# Shaping an antibody Fv against a Bacillus cytoplasmic protein

The starting design is an antibody Fv, made of VH and VL domains, that sits against a largely helical surface of a cytoplasmic protein from Bacillus. All structures and outcomes here are computed predictions about the interface, not measurements.

Target: MNLVNFEVLKNYESPSVYFCEHTMKHSCLIAIPSWNWSFLIDYTIDFKDEKPMLMKALEKYVSYDLVENVADAFYDYVFSKFN

Starting design: VH: QVQLVQSGAEVKKPGASVKVSCKASGYTFTDYIIHWVRQAPGQGLEWMGWIMIIFGRANYAQKVQGRVTMTADTSTSTAYMDLRSLRSDDTAVYYCARLKNLEGKHVWGQGTTVTVSS VL: DIVMTQTPLSLSVTPGQPASISCKSSQSLLYFQGISLLYWYLQKPGQPPQLLIYEASNRLSGVPDRFSGSGSGTDFTLKISRVEAEDVGIYYCMQMRPSSVTFGQGTKVEIK

Predicted complex (target, then binder):
Amino acid sequence: MNLVNFEVLKNYESPSVYFCEHTMKHSCLIAIPSWNWSFLIDYTIDFKDEKPMLMKALEKYVSYDLVENVADAFYDYVFSKFN
Amino acid sequence: QVQLVQSGAEVKKPGASVKVSCKASGYTFTDYIIHWVRQAPGQGLEWMGWIMIIFGRANYAQKVQGRVTMTADTSTSTAYMDLRSLRSDDTAVYYCARLKNLEGKHVWGQGTTVTVSS
Amino acid sequence: DIVMTQTPLSLSVTPGQPASISCKSSQSLLYFQGISLLYWYLQKPGQPPQLLIYEASNRLSGVPDRFSGSGSGTDFTLKISRVEAEDVGIYYCMQMRPSSVTFGQGTKVEIK
């Protein structure tokens, strides 16, 4: 489980973001305990289908103009181990 | 040392298919994504997609979606790109690449020239 | 898709003089910890692209220190402090999001 702070979240008090890999389940859990928020990334779901779901899950917590940037930053982190 | 070695040049007619191979060595093949990038004569670099080897899952560029299939054979450490319904504007050099956040290594194949002519 | 725009598209430089190439992205390339997912390549004639700069400003081991990258977010610059004959080729900026990878149009650098 990896703890990460994201620059795109600096104006939201830079919450701790946890990443927990489920290698055998083809997934990665993203958790932000201070928000009581989590989202399960499924490596088998196409980005065009999953990204709107992630953005929907984030929309209560970040401004409309940043939600896509936050989603992209989370994807960049989750997939960085394969790149 | 990390290497990507590609198959030889191909000449095809419009409407045919081509399958380019990319054999990897010097690293754990299943740990990384393989990208495919092409370059038409005198033109810039165009990304075609990638394959996540461990799951056999591919992600394709919109321009080639529906015409391309990317696969891998883990027993031979070889990635493949199959482009169908070829057109003259598919004439290009096709590269495979491991585009990693760097650990001092960044690897491109030698390129495979595909010529589509009627 | 993120559009990457390079300027200039062609650059003719007197040997030993500086060169500067701009790359602008249509969306922010910021990642975590202030890192920008921006890469600079050189493609010499007849060769595959070779990486020079990763994450906007980090020079790859073995790349001469006359190459430097700067910028963050959407605006990036590659500088060559003193252009040499071996620096001739086409320079590309690249962004590498998991959903898509895009390149700039390329900047041809020549010696005049």

Numbering runs sequentially along each chain, and binder residues are marked VH or VL. VH surrounds the target's last residues, Phe82 and Asn83, and reaches its loop around Tyr43. VL lies against target Asp76 and Tyr77, and both chains meet at target Phe47. This design is our first reference, the best so far, on which mutations are made.

## Trial 1: VH 31 and 54, VL 99

Relative to the reference, mutating VH aspartate 31 to tyrosine, VH isoleucine 54 to phenylalanine and VL serine 99 to isoleucine greatly weakens the predicted association. The original VH residues graze target Phe82, while the serine rests against target Phe47. The variant cannot be placed reliably. All three replacements are larger, so crowding is plausible, but none can be singled out.

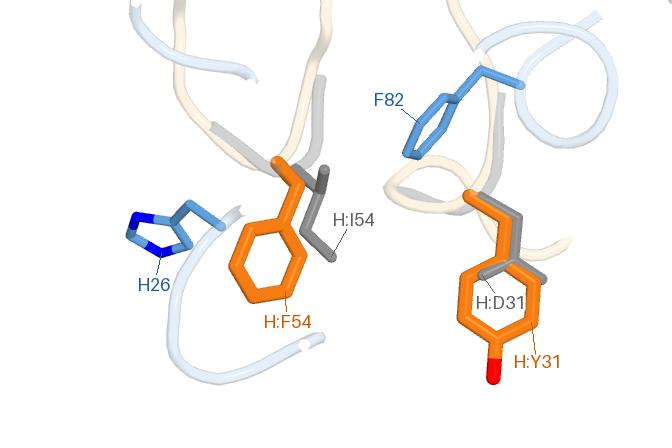
VH aspartate 31 to tyrosine and isoleucine 54 to phenylalanine are overlaid on the reference pose near target His26 and Phe82, with old side chains gray, new ones orange and target residues blue. These views use one predicted model apiece and draw its polar contacts as dashes; the description keeps to bonds found in a majority of the models.

## Trial 2: VH 31 and 101, VL 33

The computed effect of mutating VH aspartate 31 to valine, VH asparagine 101 to histidine and VL glutamine 33 to tryptophan is strongly detrimental. The original VH residues skim the target's final stretch, and the glutamine brushes target Asn5. No dependable pose emerges, and these marginal contacts do not explain the loss.

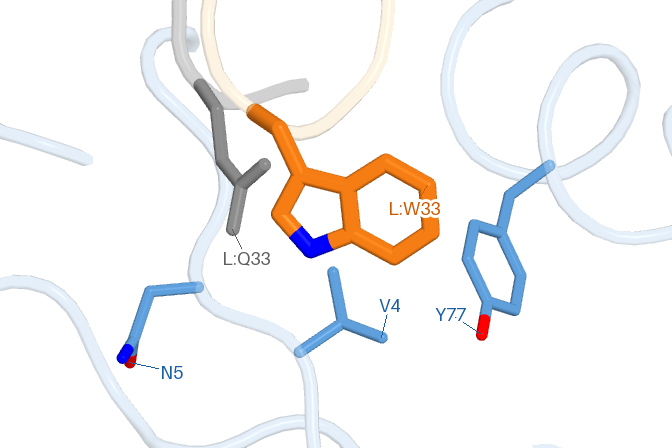
VL glutamine 33 to tryptophan is overlaid on the reference pose near target Val4, Asn5 and Tyr77.

## Trial 3: VH 100

Predicted affinity after mutating VH lysine 100 to threonine turns out much lower. This CDR-H3 lysine lies against target Asn83, whereas the variant has no convincing placement. A short, branched side chain may lack the necessary reach.

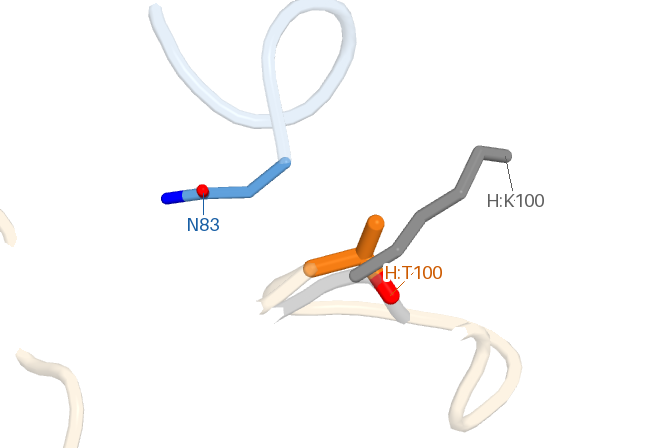
VH lysine 100 to threonine is superimposed on the reference pose beside target Asn83.

## Trial 4: VH 57

Compared with the reference, mutating VH arginine 57 to valine sharply weakens the modelled association. From CDR-H2, the arginine hydrogen-bonds to the backbone of target Tyr43 and Ile45. Valine's side chain cannot donate such bonds, which may be why no reliable pose remains.

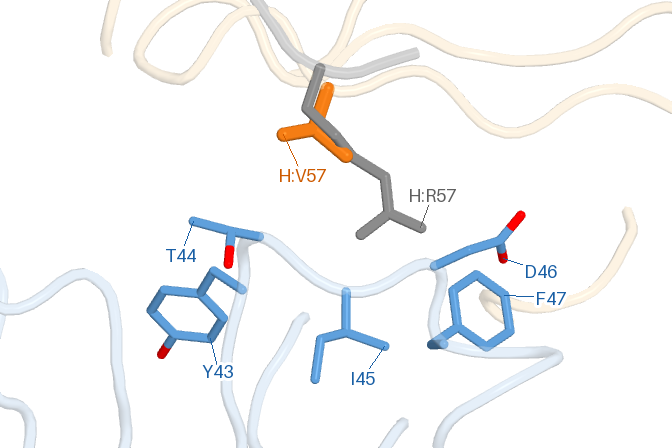
VH arginine 57 to valine is shown with target residues Tyr43 through Phe47.

## Trial 5: VH 59 and 99, VL 31

Mutating VH asparagine 59 to tyrosine, VH leucine 99 to glutamine and VL tyrosine 31 to asparagine has a very unfavorable effect on predicted binding. In the reference, VH Asn59 meets target Phe47 and VH Leu99 grazes Asn83. VL Tyr31 lies against target Asp76 and Tyr77, hydrogen-bonding to Ser80 and the Asp76 backbone. The variant's placement is uncertain, and the mutations' effects cannot be separated.

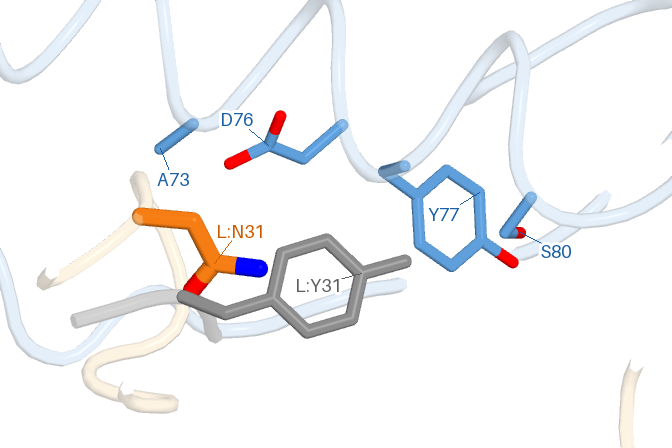
VL tyrosine 31 to asparagine is overlaid on the reference pose near target Asp76, Tyr77 and Ser80.

## Trial 6: VL 34

Expected affinity after mutating VL glycine 34 to histidine is far lower. This CDR-L1 glycine only brushes target Glu7, yet the variant finds no clear pose. The loop may need glycine's backbone freedom, or may lack room for a ring.

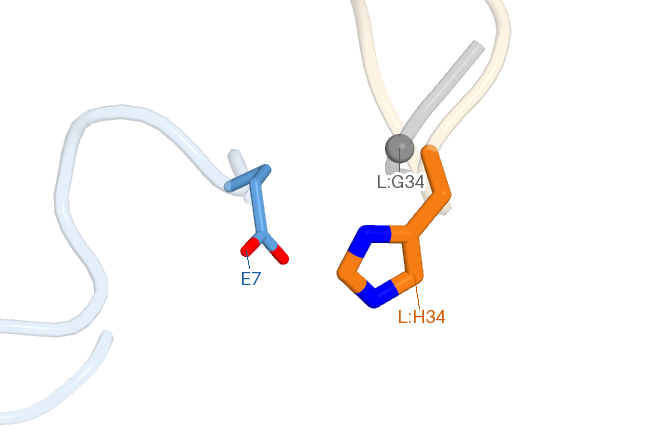
VL glycine 34 to histidine is superimposed on the reference pose beside target Glu7.

## Trial 7: VH 55

Against the reference, mutating VH phenylalanine 55 to histidine greatly weakens the computed association. The phenylalanine nestles against target His26 and Tyr43, while the variant cannot be positioned with confidence. Histidine keeps a ring but is smaller and more polar, suggesting that this patch prefers a hydrophobic partner.

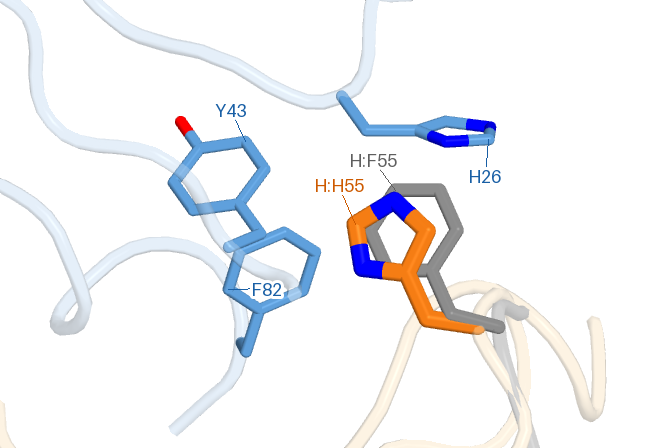
VH phenylalanine 55 to histidine is overlaid on the reference pose among target His26, Tyr43 and Phe82.

## Trial 8: VH 57, 59 and 99

The predicted effect of mutating VH arginine 57 to histidine, VH asparagine 59 to valine and VH leucine 99 to isoleucine is severely detrimental. The original residues respectively bond to the target's loop backbone, touch Phe47 and graze Asn83. No trustworthy pose results. Losing the arginine could suffice, as trial 4 suggests, but histidine is not tested alone.

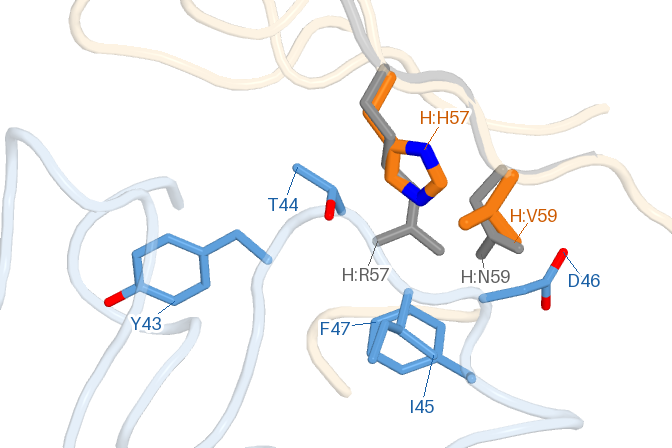
VH arginine 57 to histidine and asparagine 59 to valine are overlaid on the reference pose along target Tyr43 through Phe47.

## Trial 9: VH 105, VL 31 and 32

Modelled affinity after mutating VH lysine 105 to glutamate, VL tyrosine 31 to asparagine and VL phenylalanine 32 to tyrosine turns out higher. VL Tyr32 keeps the phenylalanine's contacts with target Val4, Phe6 and Tyr77 and adds Ala73 and Asp76. VL Asn31 still touches target Asp76 but gives up the former hydrogen bonds and the Tyr77 contact. Neither residue at VH 105 contacts the target steadily. Elsewhere, VH Asn59 leaves target Phe47, and VL Arg97 loses its salt bridge to target Asp72.

The broader reach of VL Tyr32 may outweigh these losses, though no mutation is isolated. VL Asn31 also appeared in trial 5, so a poor combination need not condemn each member. All three mutations carry forward into the new reference.

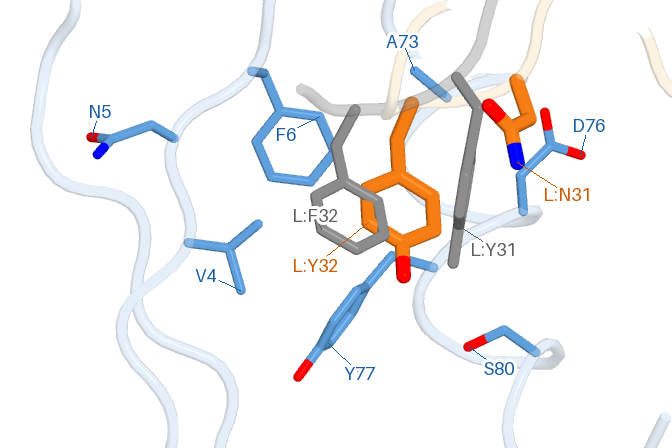
VL phenylalanine 32 to tyrosine and tyrosine 31 to asparagine are shown with target Val4, Phe6, Ala73, Asp76 and Tyr77.

## Trial 10: VL 96

Relative to the new reference, mutating VL methionine 96 to valine weakens the predicted association. The CDR-L3 methionine now touches target Asn83 only lightly. Valine makes no steady contact, and the hydrogen bond from VH His35 to Asn83 disappears, so methionine may help support that neighboring interaction.

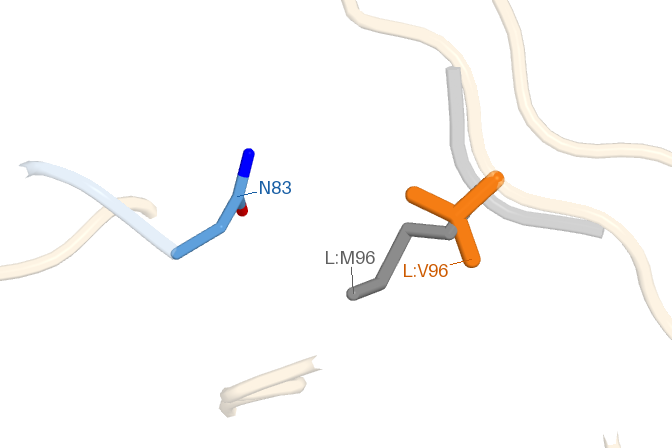
VL methionine 96 to valine is shown beside target Asn83.

## Trial 11: VH 100

The effect of mutating VH lysine 100 to asparagine on computed binding is strongly unfavorable. Both residues contact target Asn83, but VH His35 loses its hydrogen bond there. Gains elsewhere, VH Phe55 against target Phe82 and VH Arg57 bonding to the Ile45 backbone, apparently do not compensate.

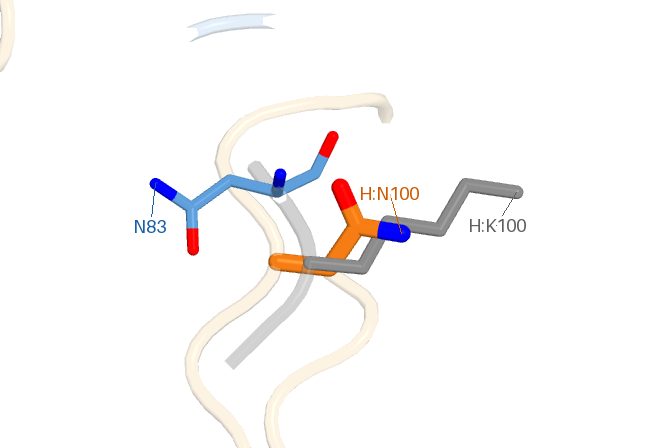
VH lysine 100 to asparagine is shown next to target Asn83.

## Trial 12: VH 100

Predicted affinity after mutating VH lysine 100 to valine is lower. Valine retains the contact with target Asn83, so contacts alone do not explain the decline. Threonine, asparagine and valine all lack lysine's length and positive charge, and either property could matter.

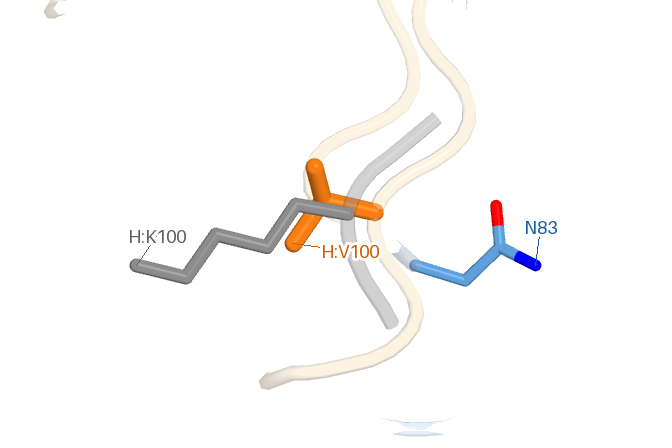
VH lysine 100 to valine is shown with target Asn83.

## Trial 13: VH 33

Compared with the reference, mutating VH isoleucine 33 to proline greatly weakens the expected association. This CDR-H1 isoleucine rests on target Phe82, and their backbones share a hydrogen bond. The variant has no reliable placement. Proline lacks an amide hydrogen and constrains the backbone, so it probably disrupts this pairing.

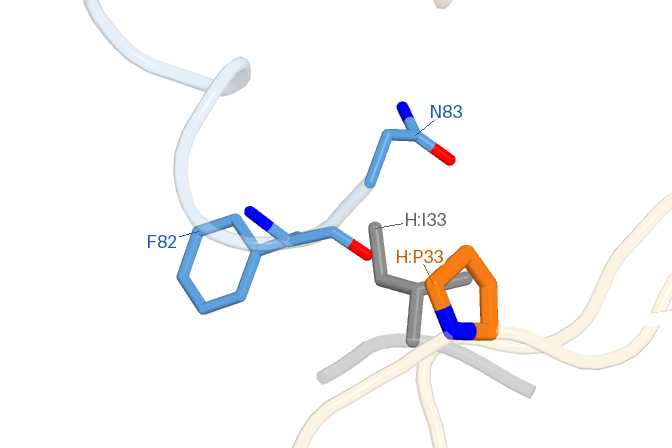
VH isoleucine 33 to proline is shown near target Phe82 and Asn83.

## Trial 14: VH 32, VL 31 and 32

Mutating VH tyrosine 32 to leucine, VL asparagine 31 to leucine and VL tyrosine 32 to alanine has a strongly detrimental effect on modelled binding. VH Leu32 keeps target Asn83 and adds Phe82, while VL Leu31 still meets Asp76. VL Ala32 retains only target Phe6 from the tyrosine's broad patch, and VH Arg57 loses a contact with Thr44. The missing VL ring is a plausible cause, though not an isolated one.

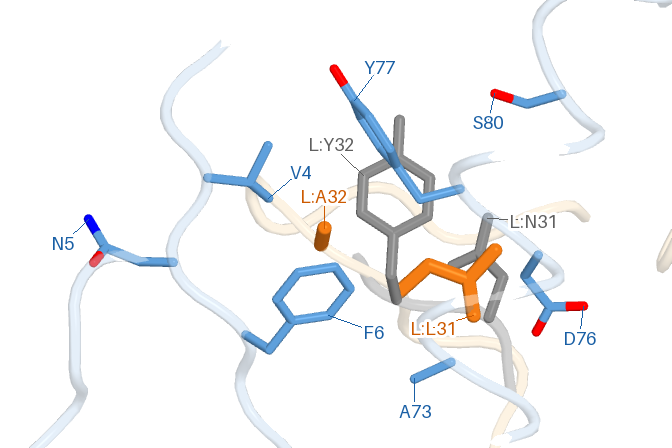
VL tyrosine 32 to alanine and asparagine 31 to leucine are shown with target Val4, Phe6, Ala73, Asp76 and Tyr77.

## Trial 15: VL 32

Computed affinity after mutating VL tyrosine 32 to methionine turns out far lower. Methionine keeps target Phe6 and Tyr77 and gains a backbone-to-backbone hydrogen bond with Glu7, but loses Val4, Ala73 and Asp76. VH Arg57 again leaves target Thr44. This single mutation suggests that a flexible chain cannot replace the broad aromatic ring.

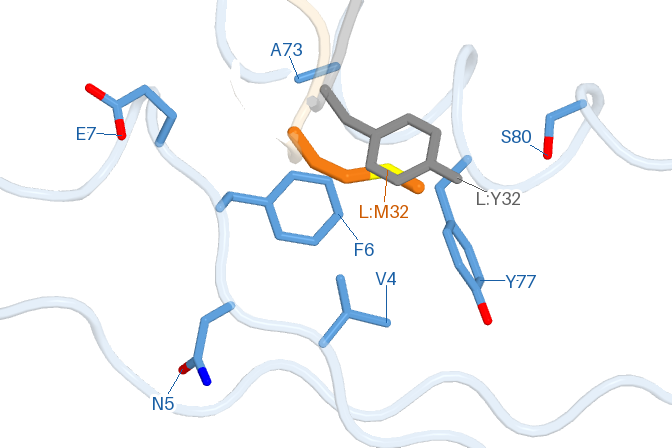
VL tyrosine 32 to methionine is shown among target Val4, Phe6, Glu7, Ala73 and Tyr77.

## Trial 16: VH 52

Relative to the reference, mutating VH methionine 52 to leucine strengthens the predicted association. This CDR-H2 position keeps target Phe82 but loses Phe79. Meanwhile, VH Tyr32 gains contact with target Phe82, VH Arg57 hydrogen-bonds to the Ile45 backbone, and VH Asn59 returns to Phe47. The more compact leucine may let its neighbors settle closer. The mutation is carried forward.

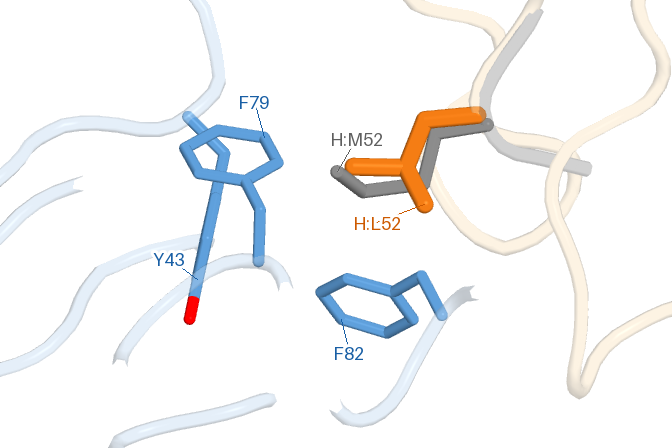
VH methionine 52 to leucine is shown with target Tyr43, Phe79 and Phe82.

## The resulting design and the target's preferences

The best design overall is that of trial 16, carrying VH Leu52, VH Glu105, VL Asn31 and VL Tyr32. It is predicted to bind far better than the start, with moderate confidence in the modelled interface.

Final design: VH: QVQLVQSGAEVKKPGASVKVSCKASGYTFTDYIIHWVRQAPGQGLEWMGWILIIFGRANYAQKVQGRVTMTADTSTSTAYMDLRSLRSDDTAVYYCARLKNLEGEHVWGQGTTVTVSS VL: DIVMTQTPLSLSVTPGQPASISCKSSQSLLNYQGISLLYWYLQKPGQPPQLLIYEASNRLSGVPDRFSGSGSGTDFTLKISRVEAEDVGIYYCMQMRPSSVTFGQGTKVEIK

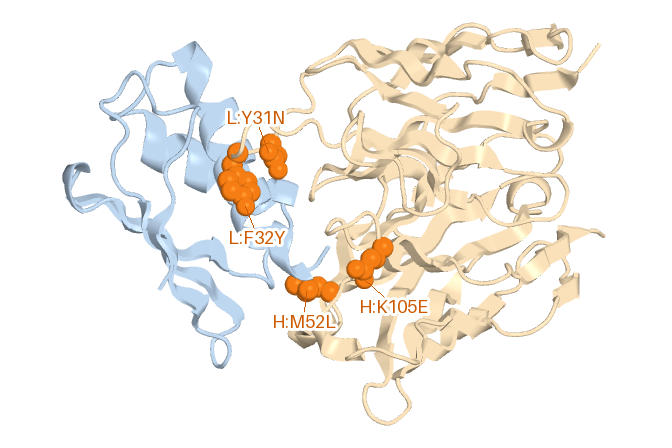
The final complex is shown with the target pale blue, the binder pale orange and side chains that differ from the start as orange spheres.

At target Phe82, the predictions favor aliphatic side chains at VH 33 and 52, with the VH 33 backbone free to hydrogen-bond. Around target Asn83, they favor the long side chains of VH Lys100 and VL Met96, with the hydrogen bond from VH His35 intact. The target's Tyr43 region suits a hydrophobic ring at VH 55 and a long hydrogen-bond donor at VH 57.

Across target Val4, Phe6, Asp76 and Tyr77, the favored arrangement is tyrosine at VL 32 beside asparagine at VL 31. The salt bridge from VL Arg97 to target Asp76 and the packing of VH Trp50 and VL Pro98 against Phe47 and Phe79 also contribute contacts, although these positions go untested.

The predictions argue against shortening VH 57, VH 100 or VL 96, placing proline at VH 33, putting histidine at VH 55 or VL 34, and removing the ring at VL 32.